Antibody Fv mutants against a glutaredoxin domain from Candidatus Marinimicrobia

The binder covers a surface of helices and loops on a glutaredoxin domain-containing protein from Candidatus Marinimicrobia. One helix presents small nonpolar side chains alongside a lysine and a methionine, another adds a phenylalanine and a proline, and nearby loops expose tryptophans. All structures and outcomes here are computed predictions, and none comes from a binding experiment.

Target sequence, which may be one domain of the protein: MKHLEIYTAEWCAVCLALKKMLEHEKIPYTEIDVTKKDNYKEFLYEKTGYWGTPGIVLDDKPLRGGFPELARLIHQGYFREKKED

Starting Fv: VH: EVQLVESGPALVKPTQTLTLTCSFSGFSLSDGLVIISWIRQPPGKALEWLALILVVGGFDYITYSSSLKTRLTISKDTSKSQVVLTMTNMDPVDTATYYCARLIFGYYYDDNGEDLWGRGTLVTVSS VL: QPVLTQPPSASGTPGQRVTISCSGSSSIIRYTEISWYQQVPGTAPKLLIYGNDIRPSGVPDRFSGSKSATSASLAISGLQSEDEADYYCAAWLETKGMLLVFGGGTKLTVL

Modelled complex:
Amino acid sequence: MKHLEIYTAEWCAVCLALKKMLEHEKIPYTEIDVTKKDNYKEFLYEKTGYWGTPGIVLDDKPLRGGFPELARLIHQGYFREKKED
Amino acid sequence: EVQLVESGPALVKPTQTLTLTCSFSGFSLSDGLVIISWIRQPPGKALEWLALILVVGGFDYITYSSSLKTRLTISKDTSKSQVVLTMTNMDPVDTATYYCARLIFGYYYDDNGEDLWGRGTLVTVSS
Amino acid sequence: QPVLTQPPSASGTPGQRVTISCSGSSSIIRYTEISWYQQVPGTAPKLLIYGNDIRPSGVPDRFSGSKSATSASLAISGLQSEDEADYYCAAWLETKGMLLVFGGGTKLTVL
């Protein structure tokens, strides 16, 4: 099973589009809300490689390319049921 | 050279349906994450957001102004590099310059991103 | 009632600092990212500030943004004659998705 973490904030409208996509595609994810973190930019950079939201970590690795790359992976069937975990 | 150009009728009669086309070049709706939006401005008045379409990896996300939602439809044609806005039941108060824009939202991708707006097209609603 | 409220006008003299406010409910200002746009008469708007306080490439550092719980501000230091324009704040309303709203605009006159 692929493990997907998304880093979001309440001020991030694109994060809502990301969550809507994941829910529509029925892809489970863990949401890490950074809205109230002091130094959230440094935290995001450490966890995701980006200074802002949304941040995406797939299978414990920062997803290079972020939301567009995740969308491409979904479209290409990366999350389709062909694997036994 | 990235450009967006609005096209459509300059004059529309009350009750008619307005169709506006945003034609763009220098980028594709397939280029990562793209947000195309329509905004209007009545002469001498404030900007008013109408609608947007976010396109990312085969996923389309569309939103409309709450007050105008029942009159608006936004659609895309990736192969023609176009986004189309339809607005029904036009009224003289809808007279405005209509803009399409590619909106950059947040600093997610880079610091050199910026909005790109067309020059606008004036639509007059009059009998 | 407008979601975002701006003063209809502001003025300053060359070299001075001018601040333009954008106010709204705490549910809007506190939980959204605020953008600022400059519109020179006869032209399309140009983005000055996004993410509350971030300048796009090419925007002079004399433009700055800030935000509190119920208000956002655009500050222009070292005012120049070419800064005479209309200024709009904008916010993304996230509760229903990606909805954008503009303030009523502020006409800045450089005396």
């Amino acid at each position: 099973m692929k493990h997907l973490e998304i880093y979001t904030a309440e001020w991030c409208a694109v994060c809502l589009a990301l969550k809507k996509m994941l829910e529509h595609e029925k892809i489970p994810y863990t949401e890490i809300d950074v809205t109230k973190k002091d130094n959230y930019k440094e935290f995001l950079y450490e966890k995701t490689g980006y200074w802002g939201t949304p941040g995406i970590v797939l299978d414990d690795k920062p997803l290079r390319g972020g939301f567009p790359e995740l969308a491409r992976l979904i479209h290409q069937g990366y999350f389709r049921e062909k694997k036994e975990d | 050279e990235v450009q967006l150009v609005e096209s459509g009728p300059a004059l529309v009669k009350p009750t008619q349906t307005l169709t506006l086309t945003c034609s763009f070049s220098g980028f594709s709706l397939s280029d990562g994450l793209v947000i195309i939006s329509w905004i209007r401005q009545p002469p001498g008045k404030a900007l008013e957001w109408l609608a947007l379409i976010l396109v990312v990896g085969g996923f389309d996300y569309i939103t409309y102004s709450s007050s105008l939602k029942t009159r608006l439809t936004i659609s895309k044609d990736t192969s023609k590099s176009q986004v189309v806005l339809t607005m029904t039941n036009m009224d003289p108060v809808d007279t405005a310059t209509y803009y399409c824009a590619r909106l950059i939202f947040g600093y997610y991708y880079d610091d050199n991103g910026e909005d790109l707006w067309g020059r606008g097209t004036l639509v007059t609603v009059s009998s | 009632q407008p979601v975002l409220t701006q003063p209809p006008s502001a003025s300053g003299t060359p070299g001075q600092r001018v601040t333009i406010s954008c106010s709204g409910s705490s549910s809007i200002i506190r939980y959204t990212e605020i953008s600022w746009y400059q519109q020179v008469p006869g032209t399309a708007p140009k983005l000055l500030i996004y993410g509350n306080d971030i300048r796009p490439s090419g925007v002079p550092d004399r433009f700055s943004g800030s935000k509190s719980a119920t208000s956002a501000s655009l500050a222009i230091s070292g005012l120049q004659s070419e800064d005479e324009a209309d200024y709009y704040c904008a916010a993304w309303l996230e509760t229903k998705g990606m909805l954008l709203v503009f303030g009523g605009g502020t006409k800045l006159t450089v005396l």

Binder residues carry the prefix HC (heavy chain) or LC (light chain), and residues without a prefix belong to the target. Numbering runs sequentially along each chain and follows no antibody scheme. Each mutant is compared with the parent, the best design up to that point.

At the start, HC Leu33 and HC Val56 meet the target's Phe67, while HC Phe59 and HC Tyr61 lie along the helix bearing Ala17, Lys20 and Met21. CDR-H3 and CDR-L3 converge on Ala13 and Val14, HC Tyr107 rests against Trp51, and LC Glu33 against Trp11.

LC G97N, in CDR-L3, is predicted to improve binding. The glycine only grazes Leu16, and the asparagine does no more, but nearby LC Glu94 gains packing against Trp11. Since the new side chain adds little itself, the benefit may come from a change in loop shape, as replacing glycine restricts the backbone. This mutant becomes the parent.

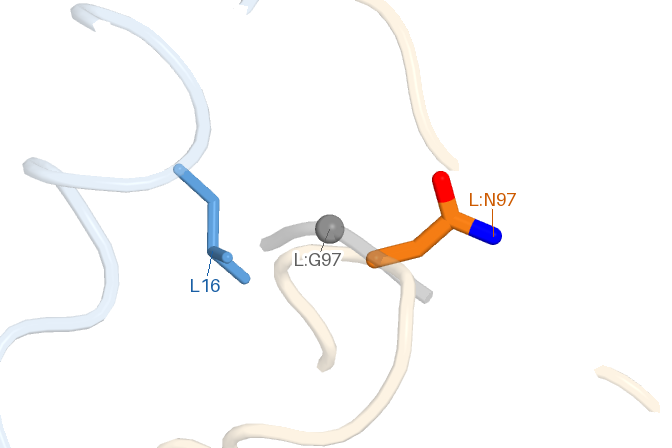
LC G97N beside Leu16, with the old side chain in gray, the new one in orange and target residues in blue. Each close-up shows one of several predicted models, with close polar atoms joined by dashes; the discussion ignores those that don't recur across predictions.

LC M98T, at the next position along, leaves predicted affinity about level. Methionine packs against Ala13 and Val14, whereas the shorter, polar threonine hydrogen-bonds to the Ala13 backbone. Elsewhere, HC Tyr109 picks up contact with Gly66. The new interactions seem to offset the lost nonpolar contact, and the parent stays as it is.

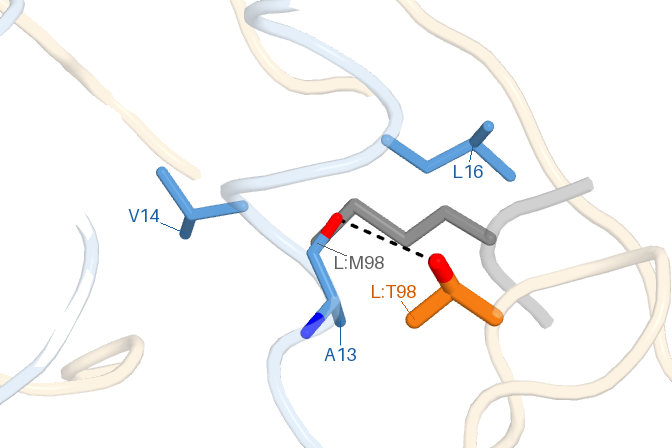
LC M98T with target residues Ala13, Val14 and Leu16.

With HC V56K in CDR-H2, predicted affinity falls sharply. The valine sits against Phe67, Pro68 and Ala71, a nonpolar patch that suits a compact hydrocarbon side chain. The lysine mutant cannot be placed on the target with confidence, so its contacts are unknown. A long, charged side chain is probably hard to accommodate there, and valine is retained.

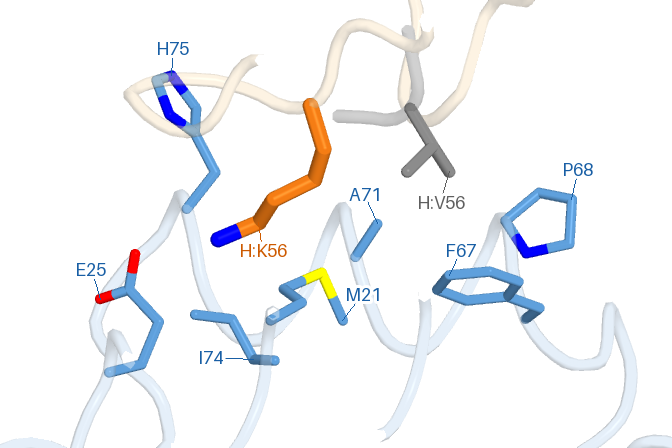
HC V56K with target residues Met21, Glu25, Phe67, Pro68, Ala71, Ile74 and His75.

HC F59S, in the same loop, ranks far worse than the parent. The phenylalanine ring lies on Lys20 and Met21, where the lysine's hydrocarbon stem and the methionine offer a greasy surface. Serine hardly reaches Met21. HC Val56 also loses Pro68 and LC Tyr31 loses Glu10, suggesting that the ring helps seat the whole Fv. The mutation is dropped.

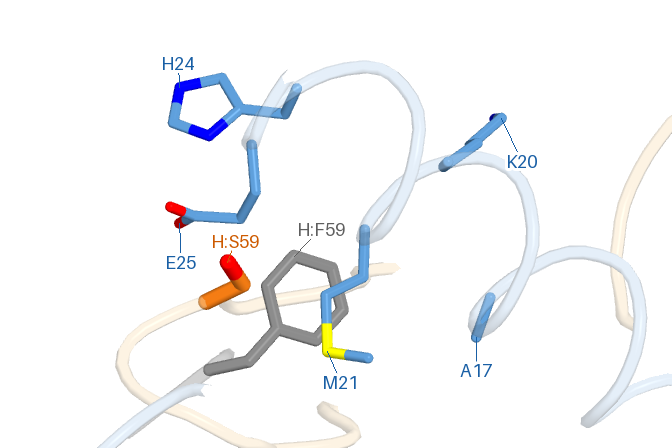
HC F59S with target residues Ala17, Lys20, Met21, His24 and Glu25.

HC Y61T, also in CDR-H2, is predicted to impair binding severely. Tyrosine spans Ala17 and Lys20, while threonine just brushes Ala17. LC Thr95 gains contact with Glu10, but HC Val56 comes away from Pro68, LC Tyr31 from Glu10 and LC Glu94 from Trp11. A short, branched side chain apparently cannot replace a broad ring against this helix, so tyrosine stays.

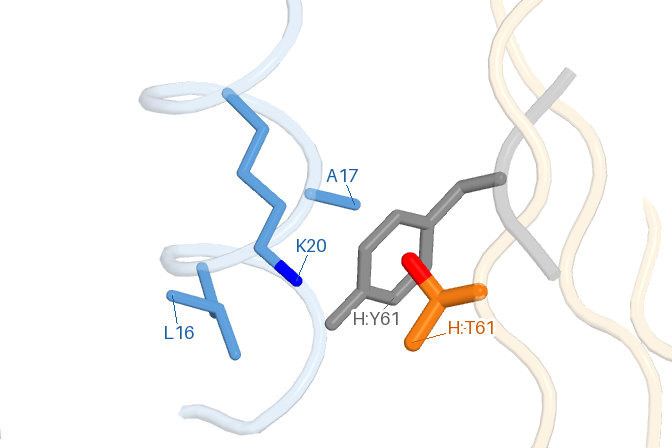
HC Y61T with target residues Leu16, Ala17 and Lys20.

HC N112D, in CDR-H3, makes no appreciable difference to the ranking. Neither the amide nor the acid holds a lasting contact with the target. HC Tyr109 gains packing on Gly66 and a hydrogen bond to the Phe67 backbone, while LC Glu94 loses Trp11. The added charge seems tolerated away from the interface, but it is not carried forward.

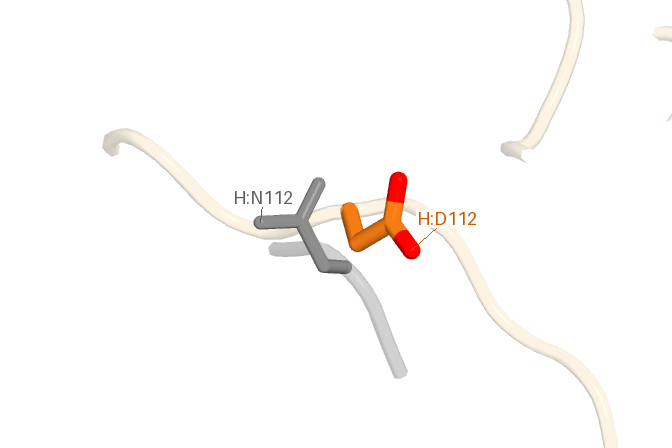
HC N112D, with no target residue close enough to be drawn.

Predicted affinity drops steeply with HC G32Y in CDR-H1. Glycine only skims Pro68, and tyrosine makes no better contact despite its size. HC Tyr108 gains Tyr50, but LC Glu94 loses Trp11 and LC Met98 loses Val14. These distant changes suggest that the bulky ring disturbs the loop or the way the Fv sits. The parent keeps its glycine.

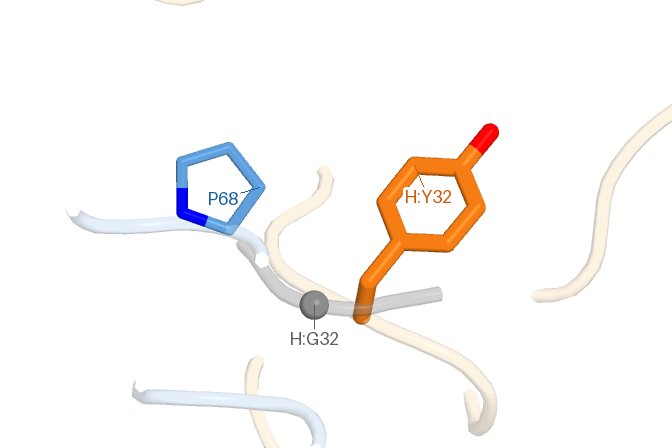
HC G32Y near Pro68, with the old binder laid onto the new pose.

LC E94K, a charge reversal in CDR-L3, ranks better. In the parent, the glutamate packs against Glu10 and Trp11 and hydrogen-bonds to the backbone of Trp11 and Cys12. Lysine instead bonds to the Ala9 backbone and lies against Glu10, Ala13 and Leu16. Removing an acid from beside Glu10 may help, as may the packing of lysine's long stem, although its positive charge comes close to that of Lys19. The new parent carries LC G97N and LC E94K.

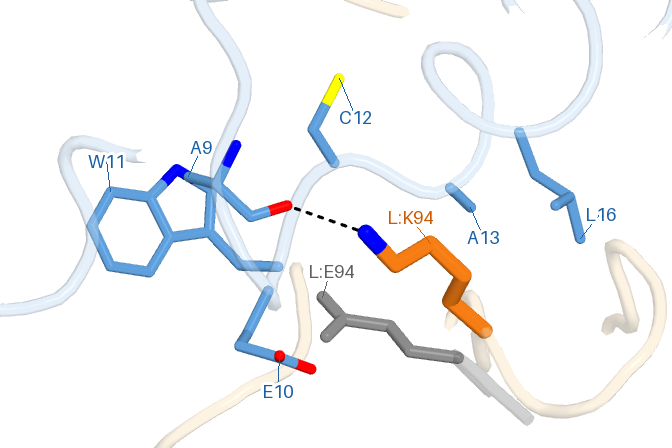
LC E94K with target residues Ala9, Glu10, Trp11, Cys12, Ala13 and Leu16.

HC G58D, in CDR-H2, ranks about even with this parent. The glycine has no persistent target contact, whereas aspartate packs against His75 and hydrogen-bonds to it. Meanwhile HC Val56 loses Pro68. An exposed hydrogen bond competes with water and may be worth little, or the lost packing may cancel it. The mutation is not adopted.

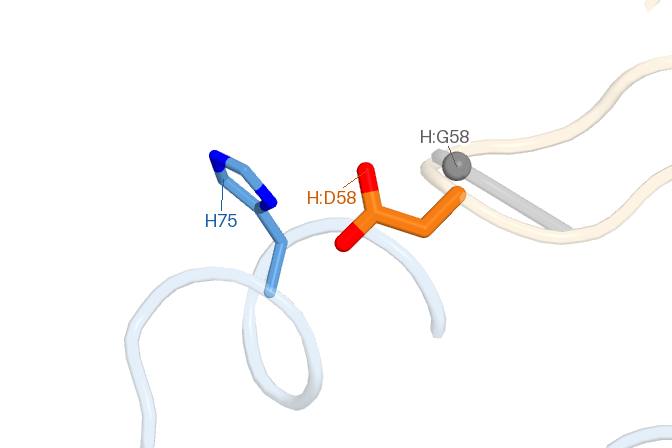
HC G58D with target residue His75.

Predicted binding is essentially unchanged by LC K96R in CDR-L3. Lysine has only glancing contact with Leu16 and Lys20. The arginine mutant forms a hydrogen bond to Lys20, but through its own backbone, so the bond does not use the new side chain. The two long, basic residues appear interchangeable here, and lysine remains.

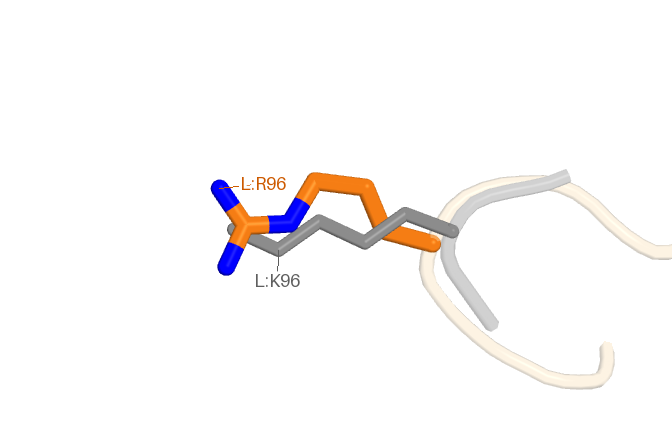
LC K96R, with no target residue near enough to appear.

Predicted affinity rises with LC L99D, also in CDR-L3. Neither leucine nor aspartate is in steady contact with the target, and the changes appear elsewhere. HC Leu54 gains Val14, HC Tyr61 gains Leu16, and LC Tyr31 trades Glu10 for Lys36. HC Val56 loses Ala71, and LC Lys94 gives up its bond to Ala9. The pattern suggests a reseating of the Fv, though the contacts do not show how aspartate would cause it. LC L99D joins the two earlier mutations in the parent.

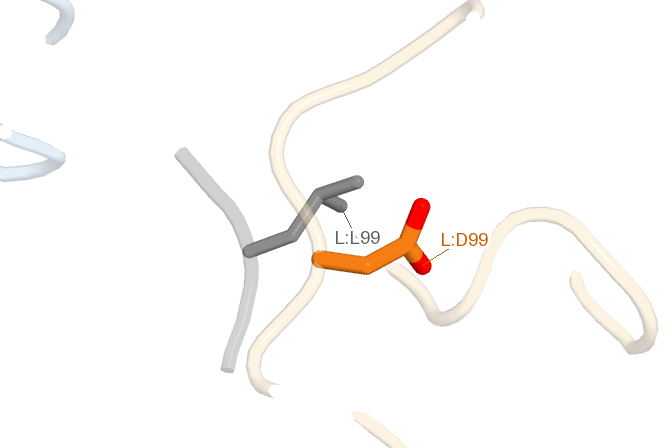
LC L99D, with the old binder laid onto the new pose and no target residue close enough to be drawn.

HC G32S, in CDR-H1, neither raises nor lowers predicted affinity noticeably. Serine packs against Pro68, which glycine only skims. Taken with the tyrosine mutant, this suggests that the position has room for a small side chain but not a large ring, and that the extra contact is worth little. Glycine is kept.

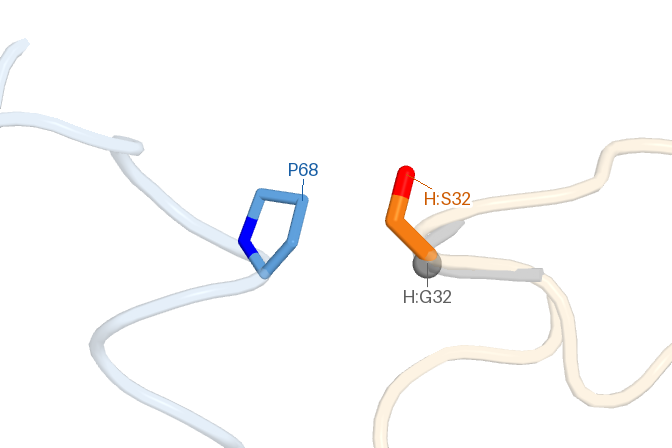
HC G32S with target residue Pro68.

LC Y31N, in CDR-L1, ranks much the same as the parent. Tyrosine lies against Thr35 and Lys36 in a target loop, and the smaller asparagine keeps only Thr35. Unlike the rings of CDR-H2, this one seems dispensable, perhaps because it covers a polar, exposed edge. The parent is unchanged.

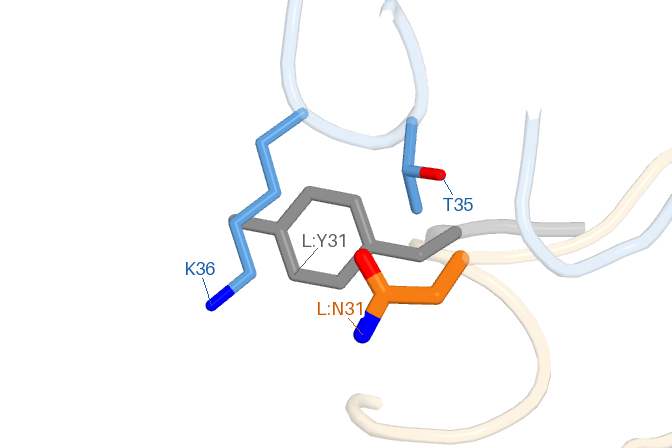
LC Y31N with target residues Thr35 and Lys36.

LC M98T, made again on the current parent, has little effect on predicted binding. Methionine now touches Trp11, Ala13 and Leu16, and threonine retains only Ala13. LC Thr32 and LC Trp92 gain contact with Trp11 and LC Lys94 with Glu10, while LC Asn52 loses its hydrogen bond to Tyr40. Neighbors seem able to make up for the shorter side chain, but with no gain methionine stays.

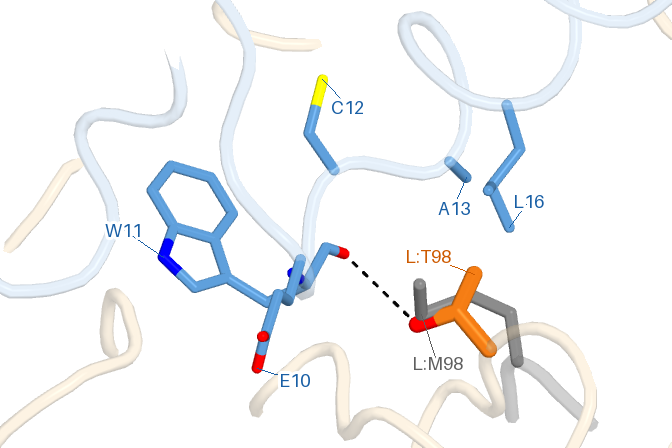
LC M98T with target residues Glu10, Trp11, Cys12, Ala13 and Leu16.

For HC F105N in CDR-H3, the ranking holds roughly steady. Phenylalanine packs against Val14, while asparagine makes no sustained target contact. The contacts do not explain why losing the ring costs so little, although HC Leu54 also covers Val14 in the parent and may make it redundant. The mutation is set aside.

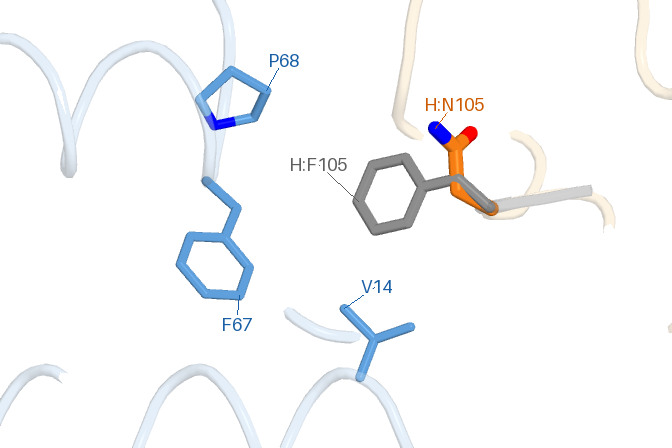
HC F105N with target residues Val14, Phe67 and Pro68.

HC L33N, in CDR-H1, is predicted to impair binding. Leucine packs against both Phe67 and Pro68, whereas asparagine keeps Pro68 alone. The two side chains are similar in size, so the likely cause is a polar amide replacing hydrocarbon next to the Phe67 ring. Leucine is retained.

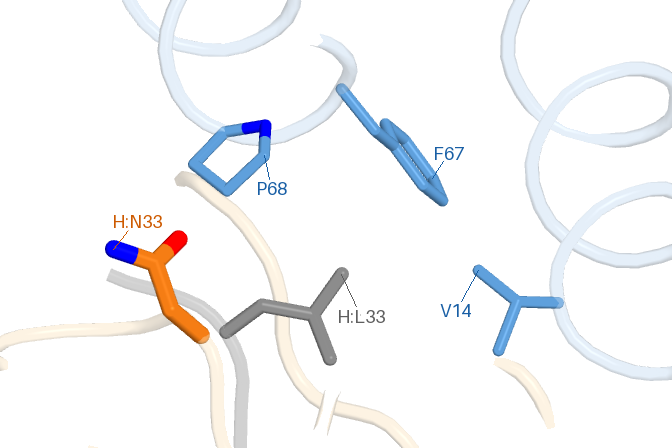
HC L33N with target residues Val14, Phe67 and Pro68.

The best design overall carries LC E94K, LC G97N and LC L99D, all in CDR-L3, with the heavy chain unaltered. It ranks far better than the starting Fv, and its interface is predicted with confidence.

Final Fv: VH: EVQLVESGPALVKPTQTLTLTCSFSGFSLSDGLVIISWIRQPPGKALEWLALILVVGGFDYITYSSSLKTRLTISKDTSKSQVVLTMTNMDPVDTATYYCARLIFGYYYDDNGEDLWGRGTLVTVSS VL: QPVLTQPPSASGTPGQRVTISCSGSSSIIRYTEISWYQQVPGTAPKLLIYGNDIRPSGVPDRFSGSKSATSASLAISGLQSEDEADYYCAAWLKTKNMDLVFGGGTKLTVL

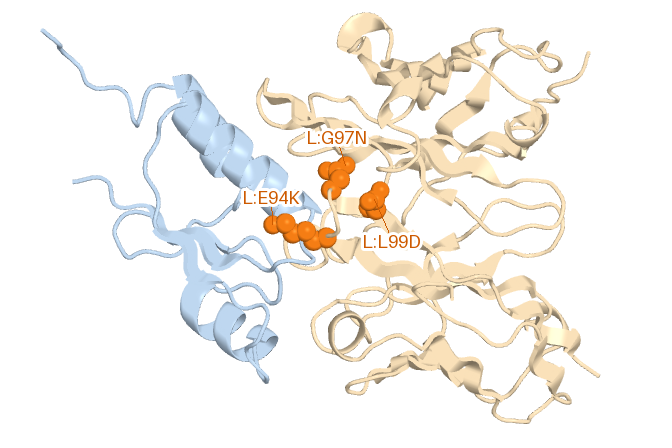
The whole final complex, with the target in pale blue, the binder in pale orange and the side chains that differ from the start as orange spheres.

Against this target, the predictions favor a nonpolar heavy-chain core. HC Phe59 and HC Tyr61 supply broad rings for the helix surface formed by Leu16, Ala17, Lys20 and Met21, and HC Leu33 and HC Val56 supply aliphatic side chains for the patch around Phe67. The final model also places CDR-H3 tyrosines on Trp51, Pro54 and Pro68, hydrogen bonds from LC Glu33 and LC Asn52 to Tyr40, and a salt bridge from LC Asp53 to Lys41, though no mutant tests these directly.

In CDR-L3, the predictions prefer lysine to glutamate at LC 94, near the target's Glu10. They also prefer asparagine at LC 97 and aspartate at LC 99, both probably acting indirectly. LC 31, LC 98 and HC 105 each accept a smaller polar residue, and added contacts at the rim, with His75 or Pro68, bring no clear predicted benefit. The changes to avoid are small polar replacements for the CDR-H2 rings, a charged or polar side chain facing Phe67, and bulk at HC 32.